# Fitting a nanobody to a plasmid stabilization protein

The target is a plasmid stabilization protein from unclassified Euryarchaeota, possibly just one domain of it. The site is a largely hydrophobic β-strand together with the helices beside it.

Target sequence: MGPRAVAAEKALQPKQRKKLEWWIARLKQDAFAGDQIPKALIPPQLATRSGLPAPIANAWRFELPLAHRGVYTVQSTPGIGAVVLILEILSHKDYDRLFGYG

Starting nanobody, 125 residues: QVQLVESGGGVVQPGRSLRLSCAASGSISSINEMGWYRQAPGKQRELVASIRTGDGSTNYADSVKGRFTISRDNSKNTMYLQMNSLKPEDTAVYYCYAENLYGKPGGPLVLILYWGQGTQVTVSS

Modelled complex:
């Protein structure tokens, strides 16, 4: 099987996919390169949609073409090291709905 | 889990060669990319070279193109970095890394980075 089996990546337009690859490279260099989402504004649904225990300790976002946004969290997992979890890749409307901004 | 064991670093004169090795063990079937970053004192770590496990495609930093060659022994899960024509500016700690990037339809995209302990390469006259 190929090294990446990602449903969200399959749905992206080519320029969005290219920018996502750029962001993944940036996050390898600096996991905190995105914009931090204030902890008080992290919706509890972010954890449940991702299958993670609530509450998520930190969340970050980055922009993609066509007004899409990626949302990720960084975890330090014993025995694994740093883990970047890209939790959502959302349109502008879906992002506003998840974060409660209409 | 994935463990990475680096070897092959050392002190060499400019113009000489070194070959770094990175042996991967553990849950390695899901690894989609391996490669090398380096970090000199006071600098941010930078990508040196990477290789994709699926199609073998490679990527190199401009500063090492033509001098460094990354390769992988598919049967041994070992990655190599052949470093030729070494220069003082190549002096750094070199870290092997492995990437697991996966996800489900409609689920999160998970990026897990595994790092080796690092091996010092010093190029000095």
């Amino acid at each position: 099987m190929g090294p990446r089996a990602v449903a969200a990546e399959k749905a992206l337009q080519p320029k969005q996919r290219k920018k996502l690859e750029w962001w993944i490279a940036r996050l390898k260099q600096d996991a905190f390169a995105g914009d931090q989402i204030p902890k008080a504004l992290i919706p509890p649904q972010l954890a449940t949609r991702s299958g993670l225990p609530a509450p998520i300790a930190n969340a970050w976002r980055f922009e993609l073409p066509l007004a899409h946004r990626g949302v990720y969290t960084v975890q330090s997992t014993p025995g694994i090291g740093a883990v970047v979890l890209i939790l959502e890749i959302l349109s502008h409307k879906d992002y506003d709905r998840l974060f409660g901004y209409g | 889990q994935v463990q990475l064991v680096e070897s092959g670093g050392g002190v060499v004169q400019p113009g000489r060669s070194l070959r770094l090795s990175c042996a991967a063990s553990g849950s390695i079937s899901s690894i989609n990319e391996m490669g090398w970053y380096r970090q000199a004192p006071g600098k941010q770590r930078e990508l040196v070279a990477s290789i994709r496990t699926g199609d073998g495609s490679t990527n190199y930093a401009d500063s090492v193109k033509g001098r460094f060659t990354i390769s992988r022994d598919n049967s041994k899960n070992t990655m190599y970095l052949q470093m030729n024509s070494l220069k003082p500016e190549d002096t750094a700690v070199y870290y092997c890394y492995a990437e697991n990037l996966y996800g489900k339809p409609g689920g999160p995209l998970v990026l897990i980075l595994y790092w080796g302990q690092g091996t010092q390469v010093t190029v000095s006259s």

Numbering runs sequentially along each chain and follows no antibody scheme. At the outset, the binder's CDR3 loop lies along the target's strand, with binder Leu109 and Leu111 making backbone hydrogen bonds to target Ile86 and Val84. On a neighbouring helix, target Lys28 forms salt bridges with binder Glu33 and Glu99.

All structures and binding outcomes here are computed predictions, not measurements. Each step mutates the best design so far, called the parent, and only an improvement is carried forward.

## Step 1: Glu33

With lysine in place of Glu33 in CDR1, the binder is predicted to be far looser than the parent. The glutamate pairs with target Lys28, whereas the mutant cannot be placed reliably on the target. Turning a salt bridge into a meeting of two positive charges is the likely cause.

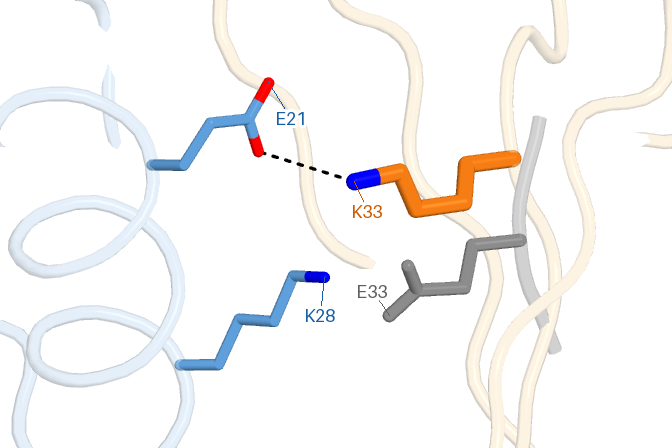
Lysine (orange) in place of binder Glu33 (gray), with target Glu21 and Lys28 in blue. These views use one predicted model apiece and draw its polar contacts as dashes; the discussion ignores those that don't recur across predictions.

## Step 2: Leu113

After isoleucine is put in place of Leu113 in CDR3, the predicted affinity is lower. Both side chains rest against target Lys28, but binder Gln44 loses its contact with target Gln29. Isoleucine branches at the β-carbon, right beside the backbone, and may seat the binder a little differently.

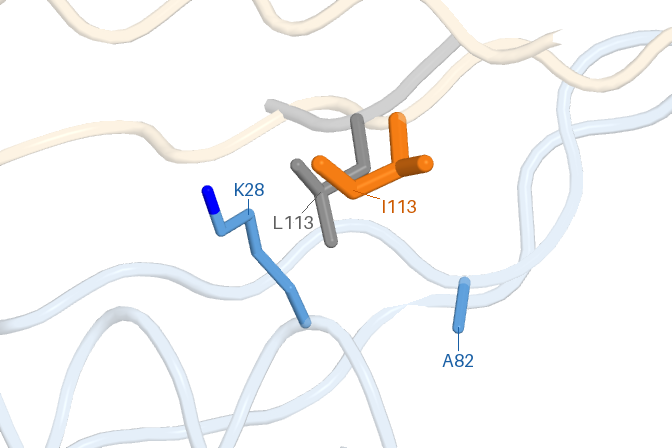
Isoleucine in place of binder Leu113, with target Lys28 and Ala82.

## Step 3: Met34 and Lys104

With valine in place of Met34 in CDR1 and isoleucine in place of Lys104 in CDR3, the target is expected to be bound better than by the parent. Neither position touches the target consistently before or after, so the contacts do not explain the gain, and neither mutation can be credited alone. Both pass into the new parent.

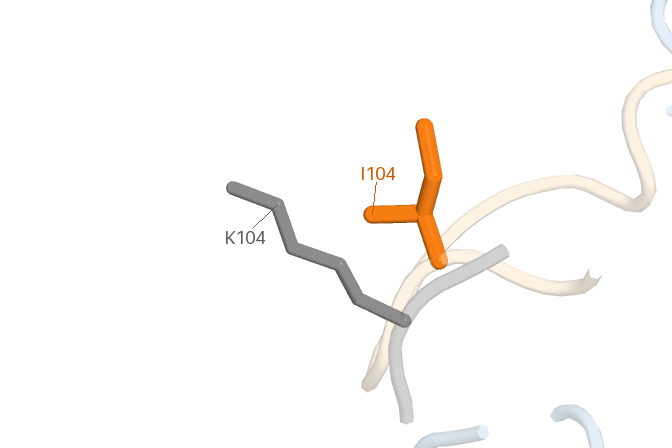
Isoleucine in place of binder Lys104, with the old binder laid onto the new pose and no target residue near enough to draw.

## Step 4: Leu101

Isoleucine in place of Leu101 in CDR3 gives a binder modelled as looser than the parent. Leucine sits against target Ile24 on the helix, while isoleucine only grazes it. Moving the branch toward the backbone probably withdraws bulk from the tip, where this contact is made.

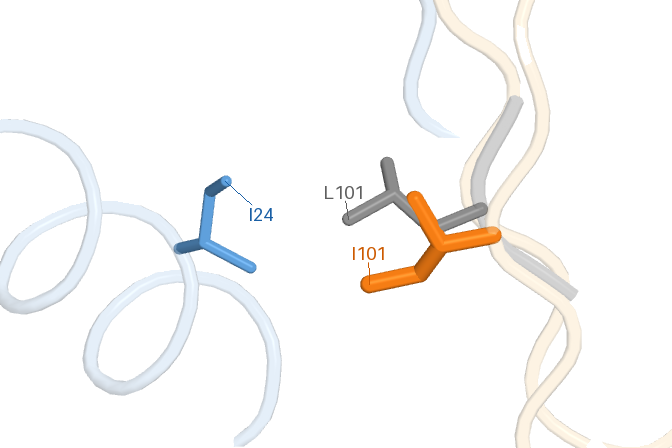
Isoleucine in place of binder Leu101, with target Ile24.

## Step 5: Ile112

With glutamate in place of Ile112 in CDR3, the computed affinity is higher, and this design becomes the parent. Glutamate keeps the contact with target Val83, presumably through its methylene groups, while binder Gln1 leaves target Ile80. No new contact accounts for the gain. The position may be exposed enough for a carboxylate to stay comfortably in water.

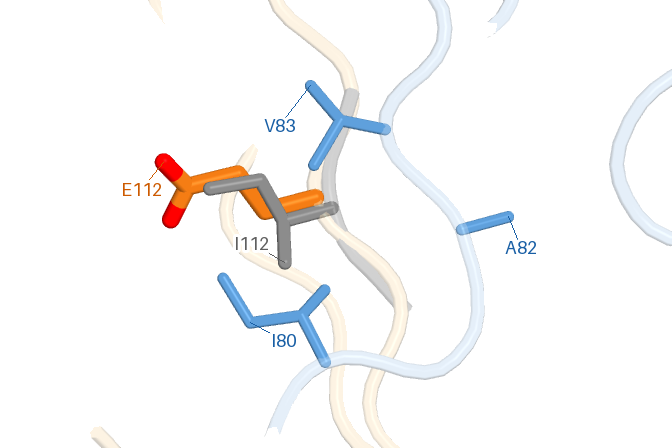
Glutamate in place of binder Ile112, with target Ile80, Ala82 and Val83.

## Step 6: Leu113

With phenylalanine in place of Leu113, the target is predicted to be bound worse than by the parent. The ring reaches target Ile24 and Leu27 as well as Lys28, and binder Tyr37 and Tyr97 gain contacts on that helix. However, three of the parent's hydrogen bonds go: binder Arg45 to target Gln29, binder Gly106 to target Arg4, and binder Gly107 to target Val6. Making room for the ring seems to shift the binder at the expense of its other attachments.

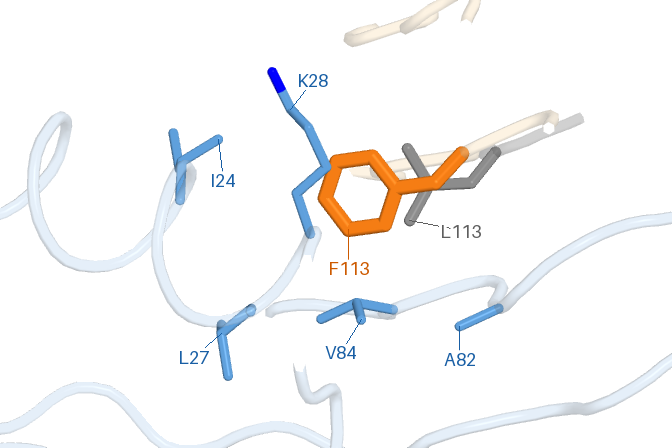
Phenylalanine in place of binder Leu113, with target Ile24, Leu27, Lys28, Ala82 and Val84.

## Step 7: Gly107 and Glu112

Leucine in place of Gly107 and phenylalanine in place of Glu112, both in CDR3, give a binder predicted to be far looser. In the parent, the glycine bonds to the backbone of target Val6 and the glutamate lies against target Val83, but the mutant has no trustworthy binding mode. The loop may need glycine's conformational freedom, or the ring may fit poorly, and this step cannot separate the two.

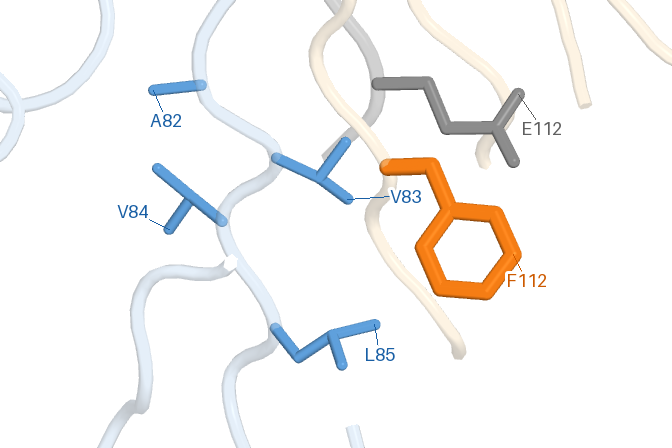
Phenylalanine in place of binder Glu112, with target Ala82 through Leu85.

## Step 8: Leu113

After valine is put in place of Leu113, the modelled affinity falls. Valine still meets target Lys28 and bonds to the backbone of target Ala82, but loses the bond to target Gly81. Binder Arg45 also lets go of target Gln29, although binder Tyr37, Tyr97 and Leu111 gain helix contacts. Together with the isoleucine result, this suggests that β-branching suits the position poorly.

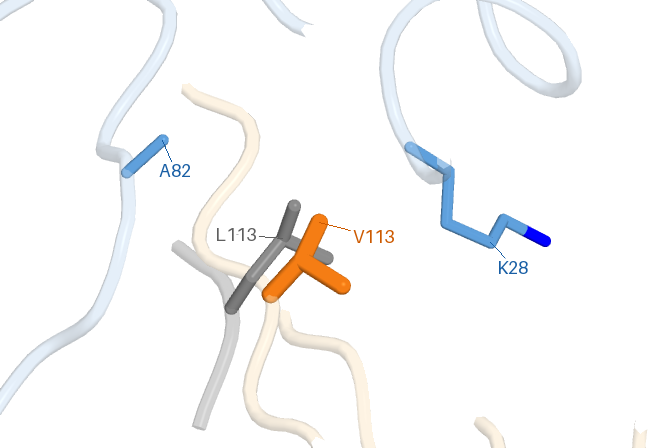
Valine in place of binder Leu113, with target Lys28 and Ala82.

## Step 9: Tyr114

With arginine in place of Tyr114 at the end of CDR3, the target is expected to be held less well than by the parent. Either residue lies against target Ile80, so the contacts leave the loss unexplained. An aromatic ring may simply cover that hydrophobic side chain better than a flexible, charged chain does.

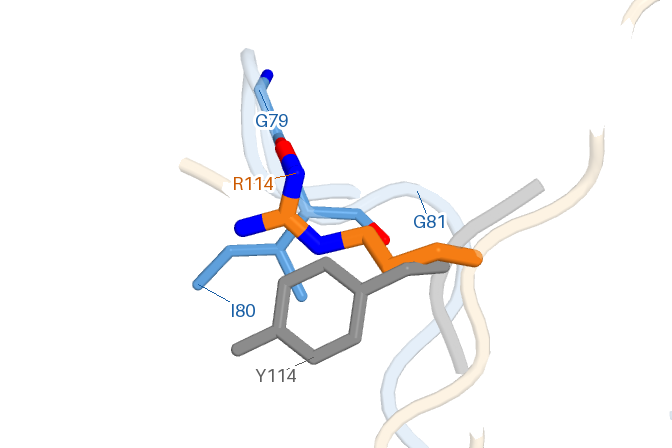
Arginine in place of binder Tyr114, with target Gly79, Ile80 and Gly81.

## Step 10: Pro108

Isoleucine in place of Pro108 in CDR3 is predicted to loosen binding. It keeps proline's contact with target Leu87 and adds target Ser50, while binder Leu101 reaches target Pro3. But binder Gly107 trades its hydrogen bond to target Val6 for one to target Lys10, and binder Gly106 and Leu109 lose target Arg4 and Ala5, respectively. Proline's restricted backbone plausibly holds this turn in a more useful shape.

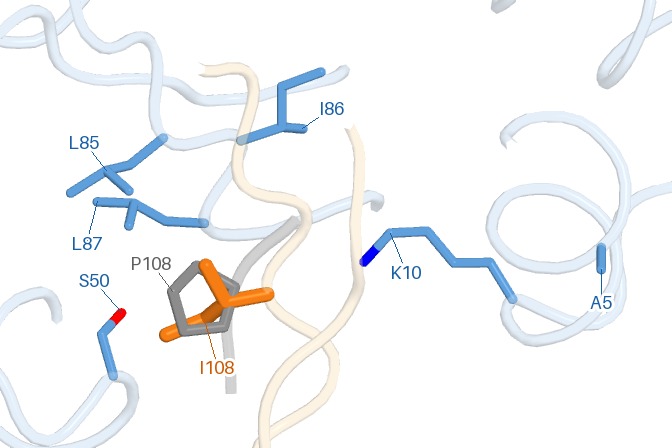
Isoleucine in place of binder Pro108, with target residues including Ala5, Lys10, Ser50 and Leu87.

## Step 11: Tyr114

With tryptophan in place of Tyr114, the computed affinity is about the same, so tyrosine stays. Tyrosine rests on target Ile80, whereas tryptophan finds no lasting partner. That contact therefore looks dispensable, and arginine's penalty may owe more to its charge or flexibility than to poorer packing.

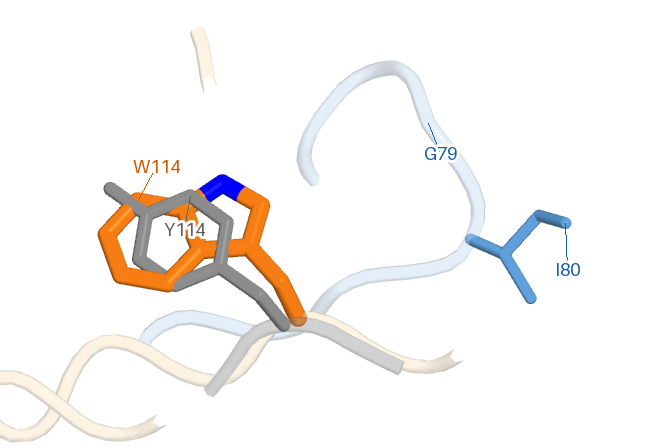
Tryptophan in place of binder Tyr114, with target Gly79 and Ile80.

## Step 12: Leu101 and Ile104

With methionine in place of Leu101 and lysine in place of Ile104, the target is predicted to be bound far worse than by the parent. Methionine settles against target Ile24, which leucine only brushes in this parent, while lysine loses isoleucine's faint contact with target Val6. Binder Pro108 gains target Leu85, but binder Gly107 loses its bond to target Val6, and binder Leu109 leaves target Ala5 and Glu9. Restoring lysine may undo the gain of step 3, though both steps involve a second mutation.

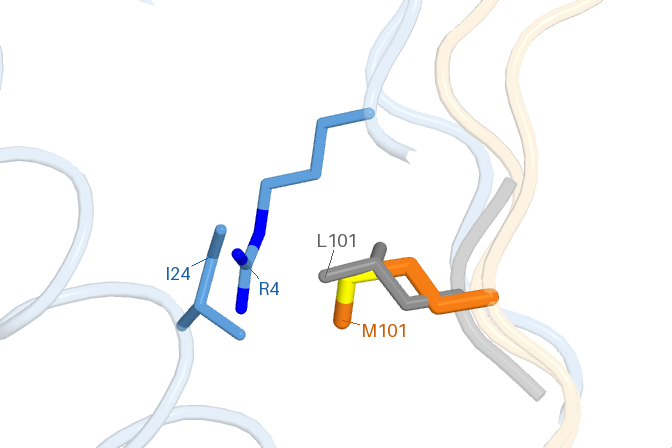
Methionine in place of binder Leu101, with target Arg4 and Ile24.

## Step 13: Leu111

Isoleucine in place of Leu111 in CDR3 gives a binder modelled as looser than the parent. It preserves both the packing and the backbone bond with target Val84, and even adds target Ile24. The contacts offer no reason for the decline, although leucine's shape may fit more easily between strand and helix.

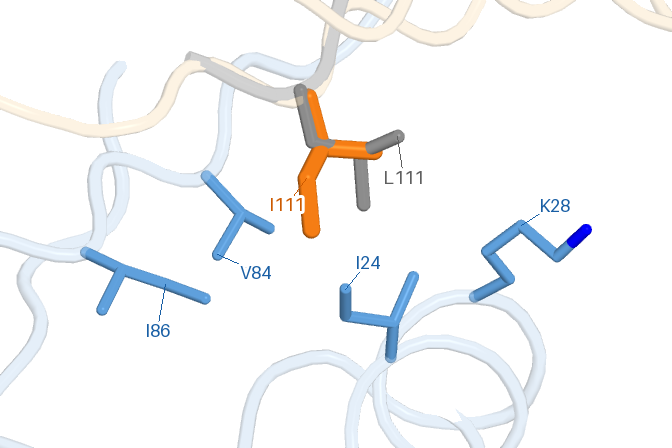
Isoleucine in place of binder Leu111, with target Ile24, Lys28, Val84 and Ile86.

## Step 14: Val110

After serine is put in place of Val110 in CDR3, the predicted affinity drops sharply. Valine lies against target Leu85, which serine hardly reaches. Binder Gly106 and Gly107 also lose their bonds to target Arg4 and Val6, and binder Leu109 leaves target Ala5. Valine is hydrophobic and favors an extended backbone, so it probably both covers the target's strand and steadies the preceding turn.

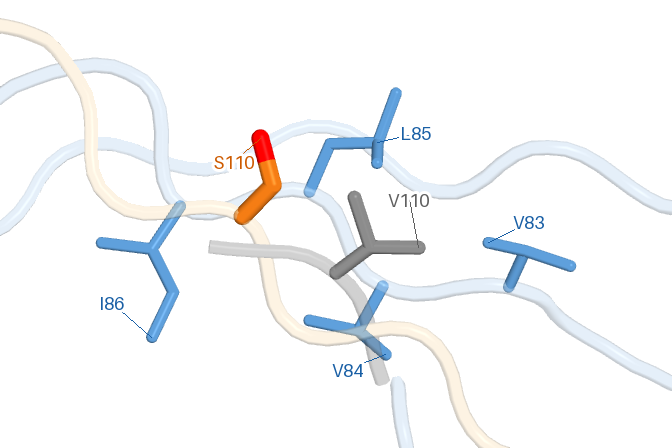
Serine in place of binder Val110, with target Val83 through Ile86.

## Step 15: Leu113

With aspartate in place of Leu113, the target is expected to be bound far worse than by the parent. Leucine contacts target Lys28 and bonds to the backbone of target Gly81 and Ala82, while the mutant finds no convincing position. An acid near a lysine might seem attractive, but leucine probably uses the lysine's hydrocarbon stem, where a short carboxylate would be costly to bury.

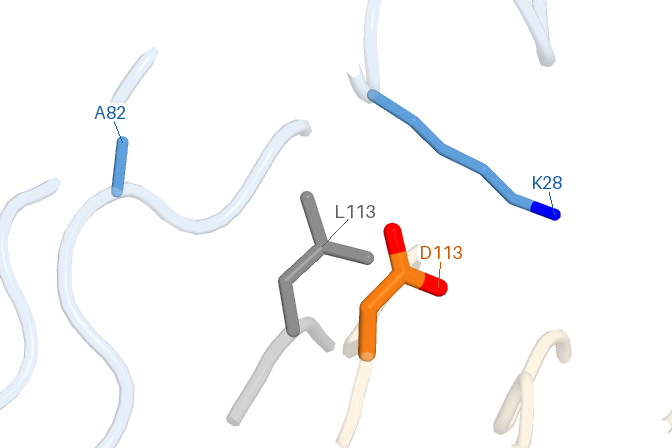
Aspartate in place of binder Leu113, with target Lys28 and Ala82.

## Step 16: Glu99

Serine in place of Glu99 in CDR3 gives a binder predicted to be tighter, and it becomes the parent. The salt bridge to target Lys28 gives way to a glancing contact. Binder Tyr37 gains target Gln29, while binder Glu112 comes off target Val83. With binder Glu33 already paired to the lysine, a second carboxylate may cost more in crowding and lost hydration than it returns.

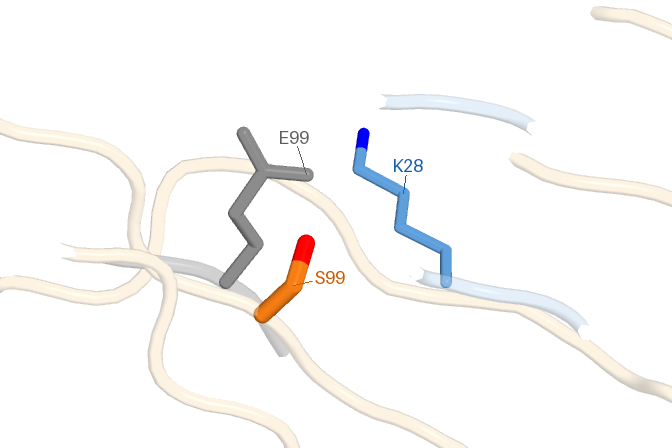
Serine in place of binder Glu99, with target Lys28.

## Step 17: Leu109

With tryptophan in place of Leu109 in CDR3, the modelled affinity is essentially unchanged, and leucine stays. Both residues touch target Ala5, Val6, Glu9 and Ile86 and make the backbone bond to target Ile86. There appears to be room for a larger hydrophobic group here, but no reward for it.

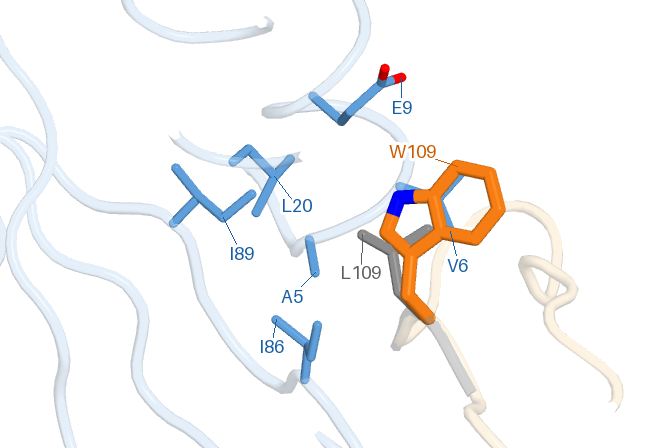
Tryptophan in place of binder Leu109, with target Ala5, Val6, Glu9, Leu20, Ile86 and Ile89.

## Step 18: Leu111

With phenylalanine in place of Leu111, the target is predicted to be held far less well than by the parent. The ring keeps leucine's contacts with target Lys28 and Val84 and adds target Ile24 and Leu27. Binder Pro108 and Glu112 also gain contacts on the strand, so lost packing is not the explanation. The rigid ring may strain a space that leucine fills comfortably.

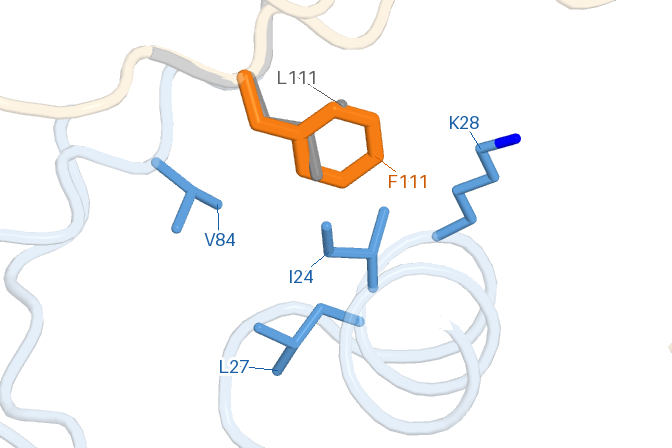
Phenylalanine in place of binder Leu111, with target Ile24, Leu27, Lys28 and Val84.

## Step 19: Ser99 and Pro108

Tyrosine in place of Ser99 and aspartate in place of Pro108 give a binder computed to be far looser than the parent. Serine skims target Lys28 and proline rests on target Leu87, but the mutant's placement is too uncertain to read contacts from. Tyrosine could crowd the lysine, and aspartate could relax the turn while putting charge on a hydrophobic patch. Either or both may be responsible.

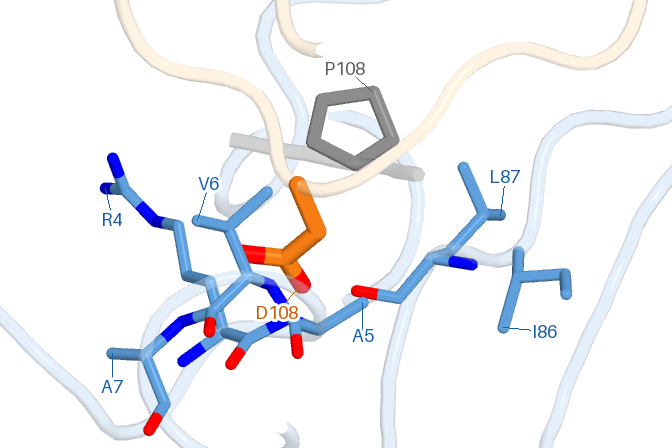
Aspartate in place of binder Pro108, laid onto the parent's pose, with target Arg4 through Ala7, Ile86 and Leu87.

## The final design

The best design is the one from step 16, predicted to bind far better than the starting nanobody. It carries valine in place of Met34, serine in place of Glu99, isoleucine in place of Lys104 and glutamate in place of Ile112.

Final sequence: QVQLVESGGGVVQPGRSLRLSCAASGSISSINEVGWYRQAPGKQRELVASIRTGDGSTNYADSVKGRFTISRDNSKNTMYLQMNSLKPEDTAVYYCYASNLYGIPGGPLVLELYWGQGTQVTVSS

Its interface is modelled with confidence. Binder Leu109, Leu111, Leu113 and Trp115 pair backbone to backbone with target Ile86, Val84, Ala82 and Ile80, respectively, in the manner of antiparallel strands.

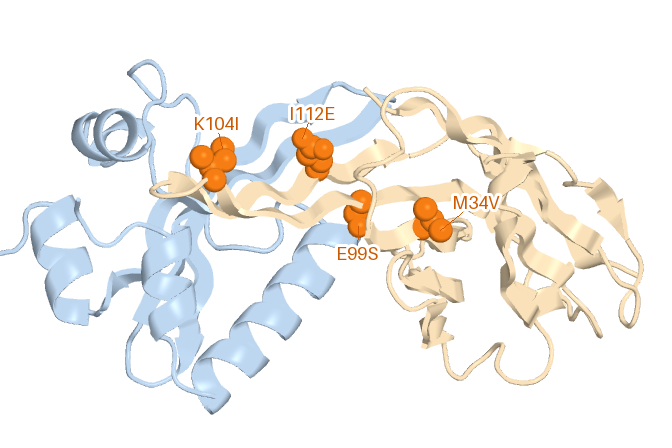
The final complex, with the target pale blue, the binder pale orange and the side chains that differ from the start as orange spheres.

## What this target wants from a binder

The predictions favor a CDR3 that pairs with the target's strand and presents closely fitted aliphatic side chains: valine at binder position 110 and leucine at 101, 111 and 113. Ahead of that strand, they favor keeping binder Gly106, Gly107 and Pro108, a turn that meets target Arg4, Val6 and Leu87. Binder positions 109 and 114 are more forgiving, each accepting tryptophan without gain.

At the helix, the preferred arrangement pairs target Lys28 with a single acid, binder Glu33, and leaves a small serine at binder position 99, while binder framework residues Tyr37 and Arg45 meet target Gln29. Elsewhere in the binder, glutamate is favored at 112, as are Val34 and Ile104 taken together.

The binder changes predicted to hurt are positive charge at 33 or 114, β-branching at 101, 111 or 113, phenylalanine at 111 or 113, isoleucine at 108, serine at 110 and aspartate at 113. In these models, extra side-chain contacts are a poor guide to improvement, particularly when they come at the expense of backbone hydrogen bonds.